# Antibody Recognition of PrtN: A Residue-by-Residue Study

The target is the pyocin activator protein PrtN from Gammaproteobacteria; the sequence shown may be one domain of it.

Target sequence: MGAAKKIDDPVDISFLLMLKYKKPVVALEDLLPDYLPHLTLDQANKRANKCSLPFPAFKSDGVKSPFYVNLSDVVLWLQSEQEKAKKDWVAMHG

Starting binder, an antibody Fv with heavy chain (HC) and light chain (LC), each numbered sequentially from its first residue: VH: QVQLKESGPGLVQPSQTLSLTCTVSGFSLKYYDVNWVRQATGRGLEWMGGVSKLGNKHYNSALKSRLTITRDTSKSQVFLKMHSLQSEDTATYYCARDDSSFGPGSYIMDAWGQGTTVTVSS VL: DIQMTQSPASLSASLGETVTIECRASEDIGDFLAWYQQKPGKSPQLLIYNAANLATGVPSRFSGSGSGTQYSLKINSLQSEDVASYFCQHDFVKPLTFGGGTKLELK

This is the structural model for those sequences.
């Protein structure tokens, strides 16, 4: 009888991020403390400007607009990091 | 056991198209970026471009108009195609793995192929 | 684009000497700097990342230092296997650019 394990399934990453940020598009500045804490805003903006962040960023209102990020792209990036970490963990402990 | 190996023609004529293949083993293209870097005799290293683990392509602006990078994750291969070759494109061409384990947003190339030398004859 | 200026271009030193290679960036790169070693006839290999961290398997006689726009690679007690070309590279923004290289030879 192989039941019960599904009761403890983790909540989906995209759902958790929507609970925190409450919108599908978020300012790059708001992501830094949680996901890029090693970057200053100036460094993050320079990376965004050169397409050098781990996820796409865009401006909606011309050159002086802040950078914005689709939350779905953050999810894709986090899932990729999670899968790599899981593979490294399995290789270390197998 | 991480390995990258470049393959392609050693000699190409001017104005023709270069096609190179990078075959990787010991890791999955789904988790690592791969970059192309070339080294001309008597010149330093030049980053040409790459493809991210998410499939996004990025190019050195100096080469962008004639450079295409693609990949096939199921075959563990990354491809470089460069049009309109000239003598200054004579170089050794490397593919290299870019590993984010050195920090979020890292672009550190921790594994390199052996390189393939391409000569553009006049 | 960020330009990386490396000096000296070539260097001769004796076994056991301490050598230093310099790398200057055209703008602040926030310690996003790597060093690579390329032995004759071989491909580059990662030596140092984040300005000062040794890559796995690199002997402790290698060290990196610096901040902002100025960085150095130091080799204490030079060994014969250290004969190589050395390159700095910033990884702050694309395009990734390299220093011109330093060719290290034994006297």
């Amino acid at each position: 009888m192989g039941a019960a394990k599904k009761i403890d399934d983790p909540v989906d990453i995209s759902f958790l991020l929507m609970l925190k940020y409450k919108k599908p598009v978020v300012a790059l500045e708001d992501l830094l403390p949680d996901y890029l804490p090693h970057l200053t805003l100036d460094q993050a903006n320079k990376r965004a400007n050169k397409c050098s962040l781990p996820f796409p960023a865009f401006k909606s209102d011309g050159v002086k607009s802040p950078f914005y990020v689709n939350l779905s792209d953050v999810v894709l990036w986090l899932q990729s990091e999670q899968e790599k970490a899981k593979k490294d963990w399995v290789a270390m402990h197998g | 056991q991480v390995q990258l190996k470049e393959s392609g023609p050693g000699l190409v004529q001017p104005s023709q198209t270069l096609s190179l293949t990078c075959t990787v083993s010991g890791f999955s293209l789904k988790y690592y970026d791969v970059n192309w870097v070339r080294q001309a005799t008597g010149r330093g290293l030049e980053w040409m471009g790459g493809v991210s683990k998410l499939g996004n392509k990025h190019y050195n602006s100096a080469l962008k108009s004639r450079l295409t990078i693609t990949r096939d994750t199921s075959k563990s291969q990354v491809f470089l195609k460069m049009h309109s070759l000239q003598s200054e494109d004579t170089a050794t061409y490397y593919c290299a793995r870019d590993d984010s384990s050195f920090g979020p947003g890292s672009y550190i190339m921790d594994a390199w192929g052996q390189g393939t030398t391409v000569t553009v004859s006049s | 684009d960020i330009q990386m200026t490396q000096s000296p271009a070539s260097l001769s030193a004796s076994l056991g000497e301490t050598v230093t290679i310099e790398c200057r960036a055209s703008e602040d790169i926030g310690d996003f700097l790597a060093w690579y070693q390329q032995k004759p006839g071989k491909s580059p290999q990662l030596l140092i990342y984040n300005a000062a961290n040794l890559a796995t398997g690199v002997p402790s006689r290698f060290s990196g230092s610096g901040s902002g726009t100025q960085y150095s690679l130091k080799i204490n007690s030079l060994q014969s296997e250290d004969v190589a070309s050395y390159f700095c590279q910033h990884d702050f923004v694309k395009p990734l650019t390299f220093g011109g290289g330093t060719k290290l030879e034994l006297k």

Every structure and every binding outcome described here was calculated; none was measured.

## 1. HC Lys53 to Glu and LC Lys94 to Ile

The starting design is the first incumbent. Two substitutions are made together. In CDR-H2, HC Lys53, which forms a salt bridge with the target's Glu81, becomes Glu. In CDR-L3, LC Lys94, whose backbone hydrogen-bonds to the target's Ser52, becomes Ile.

The modelled interface deteriorates severely, and the incumbent stays. Neither new residue settles into a reliable predicted position, so there are no new contacts to read. One likely contributor is charge: Glu53 would put a negative side chain where a positive one had paired with the acidic Glu81. Because the two changes came together, the share of each is unknown.

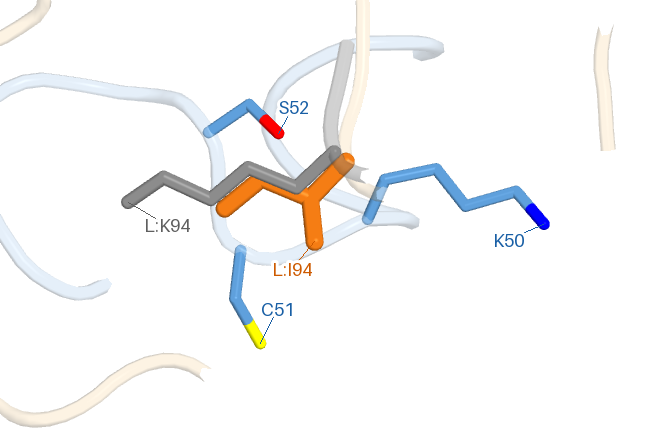
LC Lys94 to Ile, with the variant laid onto the earlier design's pose: old side chain gray, new one orange, and the target's Lys50, Cys51 and Ser52 blue. Only one of the repeated predictions is pictured each time, with dashes for its possible hydrogen bonds; the discussion ignores those that don't recur across predictions.

## 2. HC Tyr32 to Lys and LC Phe32 to Ser

This design changes one aromatic residue in each chain. HC Tyr32, in CDR-H1, lies against the target's Lys84 and becomes Lys. LC Phe32, in CDR-L1, rests on the target's His38, Leu39 and Arg47 and becomes Ser.

The pair is predicted to be very harmful, and the starting design remains the incumbent. Again the model gives no trustworthy placement for either new side chain. Lys32 would bring a positive charge towards the positive Lys84, while Ser32 is too small to replace the surface of a Phe. Either could plausibly account for the loss, and the design does not separate them.

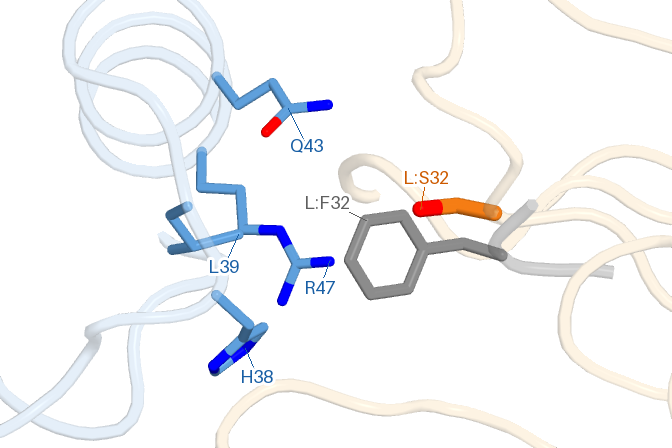
LC Phe32 to Ser, shown with the target's His38, Leu39, Gln43 and Arg47.

## 3. HC Lys53 to Gly and HC Asn56 to Tyr

Both substitutions fall in CDR-H2. HC Lys53, with its salt bridge to the target's Glu81, becomes Gly. HC Asn56, which has no steady contact with the target, becomes Tyr.

This design outperforms the incumbent in silico and replaces it, so Gly53 and Tyr56 are carried forward. Gly53 makes no lasting contact, and the salt bridge is gone. Tyr56, however, now packs against the target's Pro56. Nearby, HC Tyr31 gains packing on Ser80 and HC Leu54 on Trp77. The added aromatic and nonpolar contact probably outweighs the lost ion pair, though the two substitutions were not tested apart.

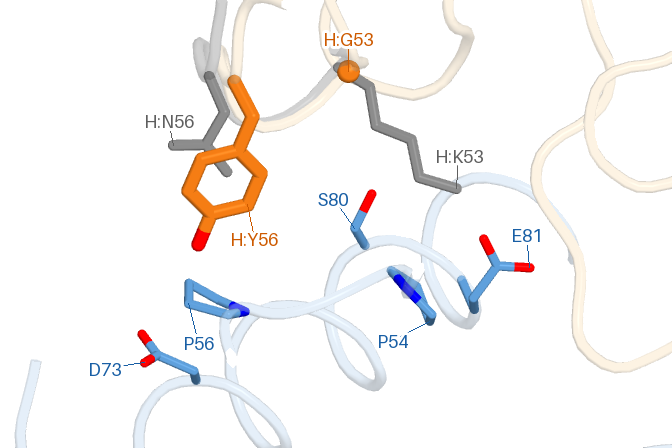
HC Lys53 to Gly and HC Asn56 to Tyr, shown with the target's Pro54, Pro56, Asp73, Ser80 and Glu81.

## 4. LC Val93 to Glu

A single substitution is made in CDR-L3. LC Val93 packs on the target's Arg47 and Lys50, two basic residues, and Glu takes its place.

The calculation strongly disfavors the change, and the incumbent keeps Val93. The contacts alone would not have suggested this. Glu93 still packs on Lys50 and forms a salt bridge with it, and LC Asp1 forms another. The visible cost is that the neighboring LC Phe92 no longer packs on Arg47. That loss may matter, but the contacts do not fully explain so large a drop.

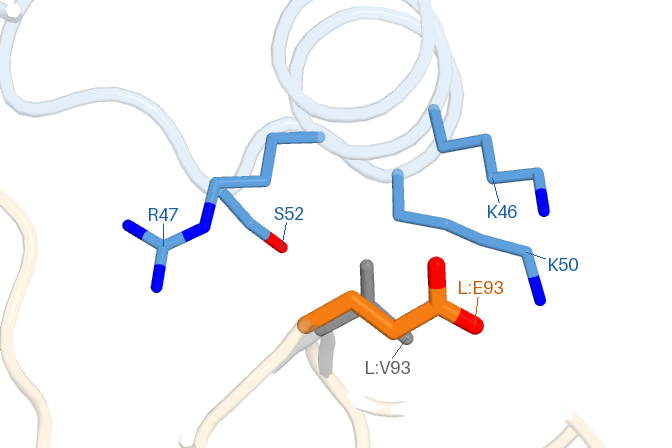
LC Val93 to Glu, shown with the target's Lys46, Arg47, Lys50 and Ser52.

## 5. HC Ser101 to Gly and HC Tyr107 to His

Here two CDR-H3 residues change. HC Ser101 makes only slight contact with the target's Glu81 and Lys84, and becomes Gly. HC Tyr107 packs on Arg47 and Ser52, and its side chain hydrogen-bonds to the backbone of Ser52; it becomes His.

The predicted effect is close to neutral, and the incumbent is retained with Ser101 and Tyr107. Gly101 keeps the same slight contact, whereas His107 has no steady contact at all. Losing Tyr107's interactions without a clear penalty is unexpected, and the contacts do not show what compensates.

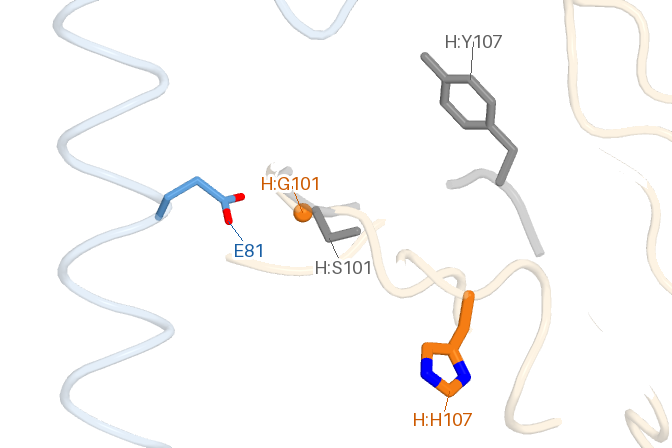
HC Ser101 to Gly and HC Tyr107 to His, with the old binder laid onto the new pose, beside the target's Glu81.

## 6. HC Ser101 to Lys and LC Lys94 to Phe

HC Ser101, still only grazing Glu81 and Lys84, now becomes Lys. LC Lys94, which offers its backbone hydrogen bond to the target's Ser52, becomes Phe.

The modelled interface improves, and this design becomes the incumbent with both substitutions. Phe94 keeps the backbone hydrogen bond and adds packing on Cys51 and Ser52. Lys101 has only slight contact with Lys84, while HC Leu54 gains packing on Ser80. The new aromatic surface at LC position 94 is the more visible gain, but the benefit belongs to the pair as tested.

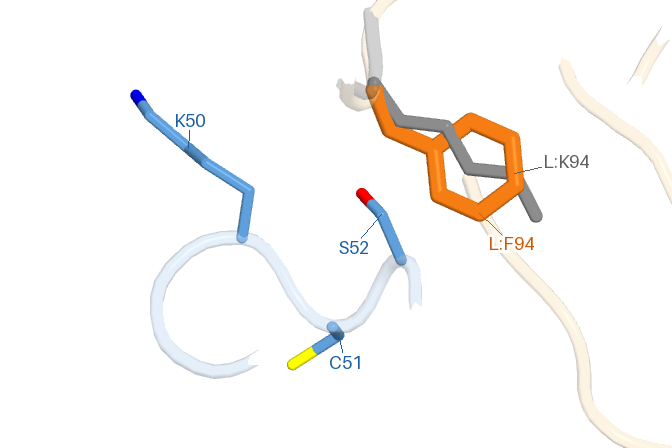
LC Lys94 to Phe, shown with the target's Lys50, Cys51 and Ser52.

## 7. HC His58 to Tyr and LC Asp91 to Tyr

HC His58, in CDR-H2, packs on the target's Cys51, and its side chain hydrogen-bonds to that residue's backbone. LC Asp91, in CDR-L3, makes a backbone hydrogen bond to Arg47. Both become Tyr.

The combination is predicted to destabilize the complex markedly, so the incumbent does not change. Tyr91 retains the backbone hydrogen bond, but Tyr58 loses all steady contact with the target. The larger Tyr may fit poorly where His sat, though a contribution from the loss of Asp91's negative charge cannot be excluded.

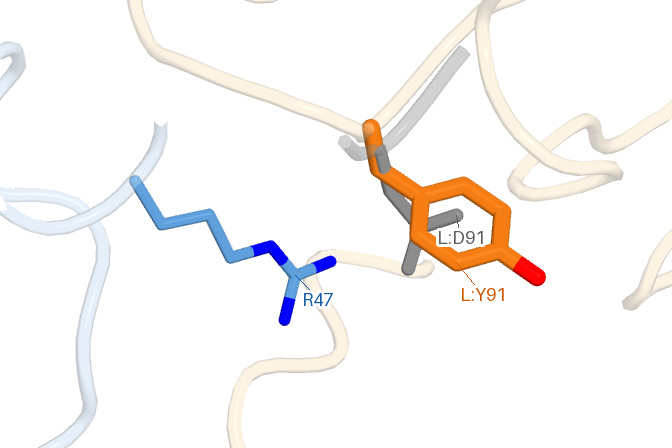
LC Asp91 to Tyr, shown with the target's Arg47.

## 8. HC Tyr31 to Ser and LC Val93 to Gln

HC Tyr31, in CDR-H1, packs across the target's Ser80, Glu83, Lys84 and Lys87; it becomes Ser. LC Val93, packed on Arg47 and Lys50, becomes Gln.

This design falls far behind the incumbent in the calculation and is set aside. Neither new residue is placed with confidence. Ser is much smaller than Tyr and could hardly cover the same four target residues, which is a reasonable partial explanation. Gln93 may also contribute.

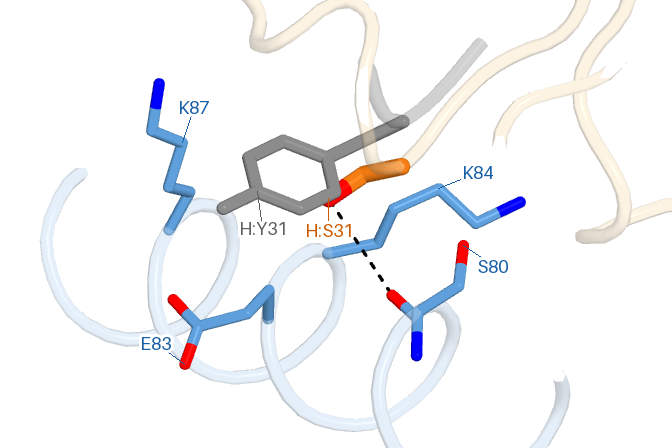
HC Tyr31 to Ser, shown with the target's Ser80, Glu83, Lys84 and Lys87.

## 9. HC Lys30 to Gly and HC Tyr56 to His

HC Lys30, in CDR-H1, has only marginal contact with the target's Ser80, and becomes Gly. HC Tyr56, packed on the target's Pro56, becomes His.

The pair is predicted to be harmful, and the incumbent keeps Lys30 and Tyr56. The direct contacts hardly change: Gly30 remains near Ser80, and His56 still packs on Pro56. The losses lie elsewhere, where HC Tyr32 gives up a hydrogen bond to Asp88 and HC Leu54 its packing on Ser80. His also offers a smaller aromatic surface than Tyr, which may weaken the contact with Pro56.

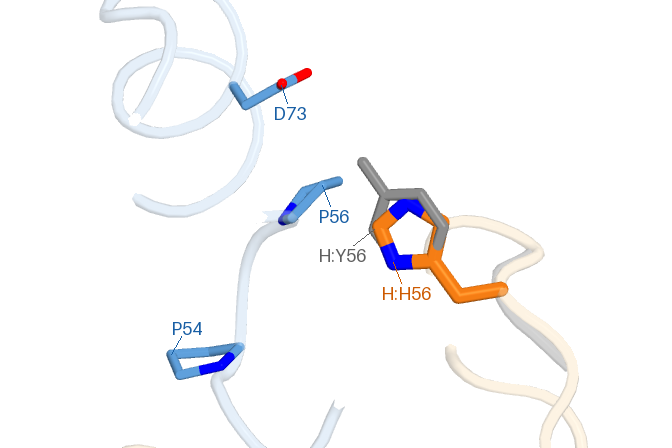
HC Tyr56 to His, shown with the target's Pro54, Pro56 and Asp73.

## 10. HC Tyr107 to Asn and LC Phe92 to Ser

HC Tyr107 packs on the target's Ser52 and hydrogen-bonds to its backbone; it becomes Asn. LC Phe92, in CDR-L3, packs on Gln43, Lys46 and Arg47 while its backbone hydrogen-bonds to Arg47; it becomes Ser.

The design underperforms in silico, leaving the incumbent in place. Asn107 has no steady contact. Ser92 keeps the backbone hydrogen bond but loses the packing, and LC Val93 gains some on Lys46. A small polar side chain cannot supply the surface of Phe, a likely part of the loss, although the change at HC position 107 is not ruled out.

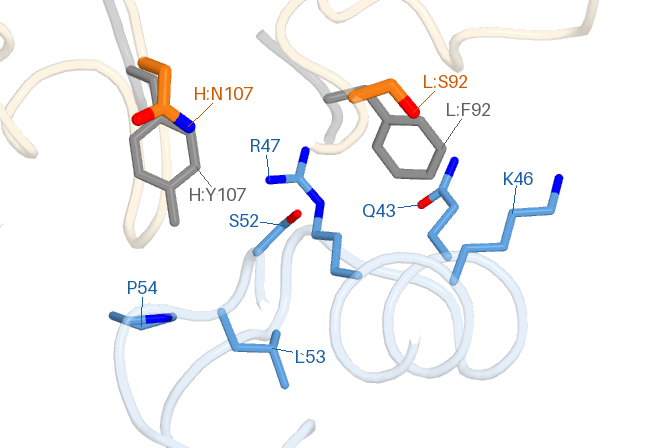
HC Tyr107 to Asn and LC Phe92 to Ser, shown with the target's Gln43, Lys46, Arg47, Ser52, Leu53 and Pro54.

## 11. LC Phe92 to Gln

LC Phe92 is now substituted alone. Its ring packs on the target's Gln43, Lys46 and Arg47, its backbone hydrogen-bonds to Arg47, and the new residue is Gln.

The calculation disfavors the substitution, and Phe92 stays in the incumbent. Gln92 preserves the backbone hydrogen bond but none of the packing. LC Val93 again picks up contact with Lys46, while HC His58 loses packing on Cys51 and LC Phe32 on Arg47. With nothing else changed, the deficit can be assigned to this position. It probably reflects the missing aromatic surface, since Gln is polar and has no ring.

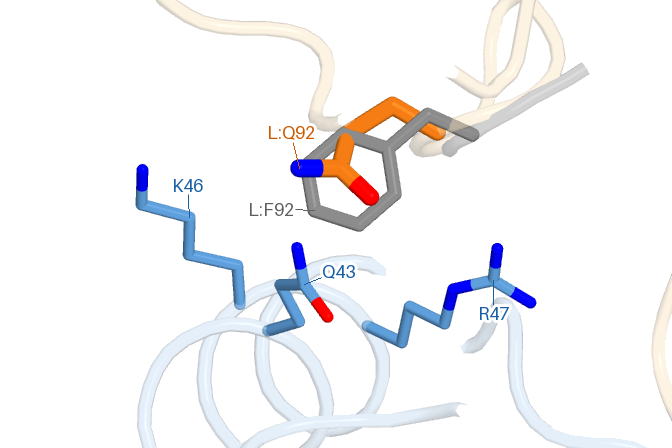
LC Phe92 to Gln, shown with the target's Gln43, Lys46 and Arg47.

## 12. HC Asp99 to Ser and LC Phe92 to Thr

HC Asp99, in CDR-H3, forms a salt bridge with the target's Lys84, and becomes Ser. LC Phe92, with the packing and backbone hydrogen bond already described, becomes Thr.

The predicted interface is much weaker, and the incumbent stands. Ser99 makes no steady contact, and Thr92 keeps only the backbone hydrogen bond. HC Tyr31 gains a backbone hydrogen bond to Lys84 and LC Val93 packs on Lys46, but HC His58 and LC Phe32 lose packing on Cys51 and Arg47. Uncharged Ser cannot replace the ion pair with Lys84, which probably adds to the cost of losing Phe92.

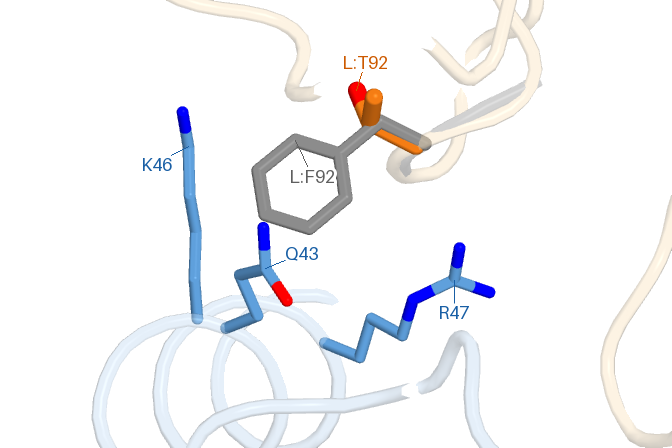
LC Phe92 to Thr, shown with the target's Gln43, Lys46 and Arg47.

## 13. HC Tyr32 to Trp

HC Tyr32 packs on the target's Lys84 and hydrogen-bonds to Asp88. This design replaces it with Trp and changes nothing else.

The substitution is predicted to be helpful, and the design with Trp32 becomes the incumbent. The hydrogen bond to Asp88 disappears, but Trp32 packs on both Lys84 and Lys87, and LC Val93 gains packing on Ser52. The larger aromatic surface of Trp, spread over two lysines, likely more than repays the lost hydrogen bond.

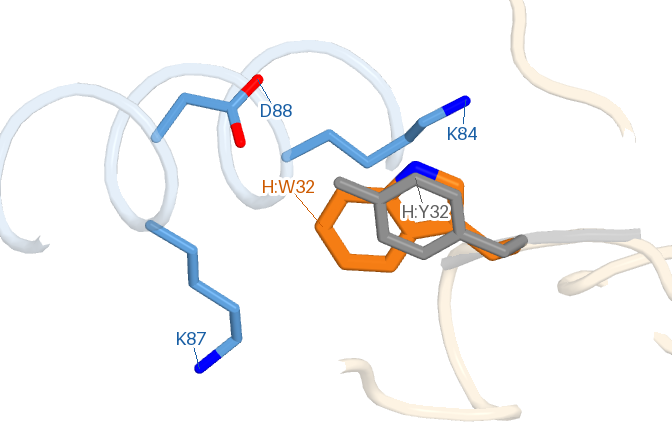
HC Tyr32 to Trp, shown with the target's Lys84, Lys87 and Asp88.

## 14. HC Tyr31 to Asp and HC Asp99 to Gln

HC Tyr31, packed on the target's Ser80, Glu83, Lys84 and Lys87, becomes Asp. HC Asp99, in its salt bridge with Lys84, becomes Gln.

The modelled interface deteriorates, and the incumbent keeps both original residues. Asp31 does find partners: it packs on Lys84, makes a backbone hydrogen bond to it, and forms a salt bridge with Lys87. Gln99 has no steady contact. HC Phe102 gains packing on Glu81, but HC Ser100 loses a hydrogen bond to Lys84, and HC Pro104 loses both its backbone hydrogen bond to His38 and its packing on Trp77. The new ion pair apparently does not make up for the lost aromatic packing and the lost salt bridge.

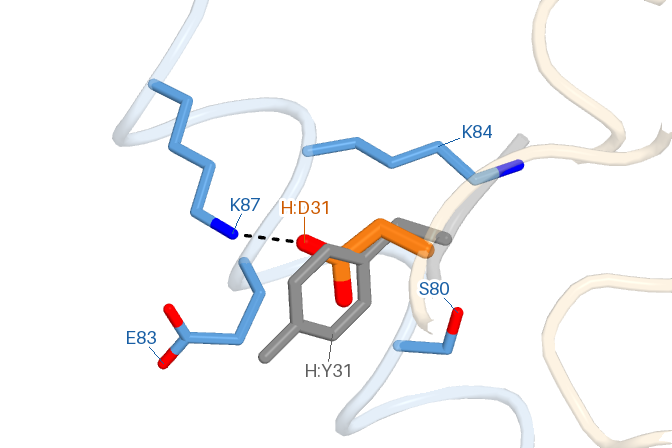
HC Tyr31 to Asp, shown with the target's Ser80, Glu83, Lys84 and Lys87.

## 15. HC Lys30 to Thr

HC Lys30, at the edge of the interface with only faint contact to the target's Ser80, becomes Thr.

The substitution is predicted to be harmless but brings no clear gain, so the incumbent keeps Lys30. Thr30 sits just as lightly near Ser80. A side chain with so little contact probably has little influence on the interface.

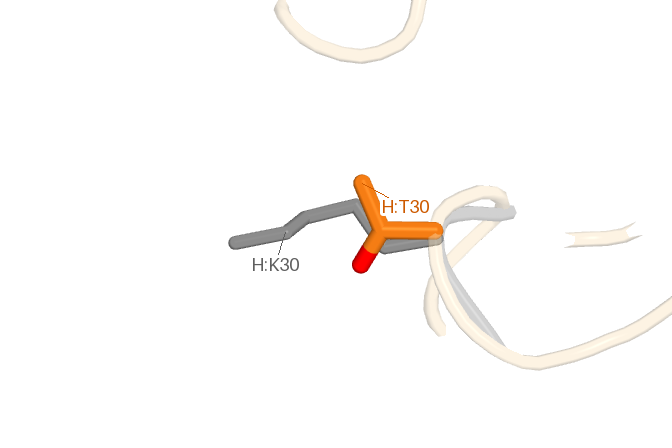
HC Lys30 to Thr, where no target residue is close enough to be drawn.

## 16. HC Trp32 to Tyr and HC Tyr56 to Phe

HC Trp32, packed on the target's Lys84 and Lys87, becomes Tyr. HC Tyr56, packed on the target's Pro56, becomes Phe.

The calculation ranks this design below the incumbent, which is kept. Tyr32 recovers the hydrogen bond to Asp88 but packs only on Lys84, and Phe56 still packs on Pro56. The reduced coverage at position 32 fits the earlier gain from Trp. Any effect of removing Tyr56's hydroxyl cannot be separated from it.

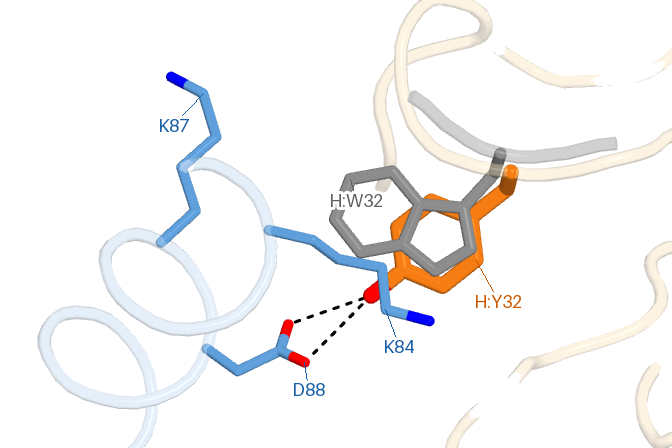
HC Trp32 to Tyr, shown with the target's Lys84, Lys87 and Asp88.

## The best design

The best design overall is the one that introduced Trp32. Relative to the start it carries HC Tyr32 to Trp, Lys53 to Gly, Asn56 to Tyr and Ser101 to Lys, with LC Lys94 to Phe. Its interface is modelled with confidence and is predicted to be far better than the starting one.

Sequence of the best design: VH: QVQLKESGPGLVQPSQTLSLTCTVSGFSLKYWDVNWVRQATGRGLEWMGGVSGLGYKHYNSALKSRLTITRDTSKSQVFLKMHSLQSEDTATYYCARDDSKFGPGSYIMDAWGQGTTVTVSS VL: DIQMTQSPASLSASLGETVTIECRASEDIGDFLAWYQQKPGKSPQLLIYNAANLATGVPSRFSGSGSGTQYSLKINSLQSEDVASYFCQHDFVFPLTFGGGTKLELK

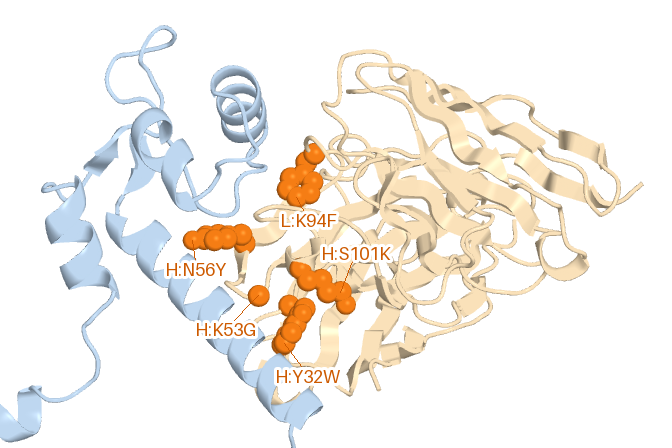
The whole final complex, with the target pale blue, the binder pale orange, and the side chains that differ from the start shown as orange spheres.

## What this target wants from a binder

The predictions favor aromatic side chains laid over a polar, lysine-rich surface, with a negative charge at a chosen point. On the heavy chain, position 32 favors a large aromatic: Trp over Lys84 and Lys87 surpasses Tyr. Position 31 appears to need Tyr, since Ser and Asp both came with losses, though always beside another change. Position 56 does best so far with Tyr against the target's Pro56. Asp99 seems valuable for its salt bridge with Lys84, and His58 for its contact with Cys51, but neither was tested alone.

On the light chain, Phe92 has the firmest support: Gln alone is worse, and the pairs containing Ser or Thr also lose. Val93 should stay small and nonpolar, because Glu alone is strongly disfavored despite its salt bridge. Phe is favored at position 94, although it arrived together with HC Lys101, and Phe32 looks important on the evidence of one paired change.

Some positions are forgiving. HC Lys30 can become Thr at no predicted cost, HC position 101 has only slight contact, and HC Tyr107 to His, paired with a change at 101, was neutral. The salt bridge from HC Lys53 also proved dispensable once Gly53 and Tyr56 were in place together.

What the predictions advise against is trading aromatic packing for small or polar groups, and assuming that a new salt bridge will pay for lost packing. Placing like charges together, such as Glu near Glu81 or Lys near Lys84, is also a doubtful choice, although those two cases were tested only in pairs.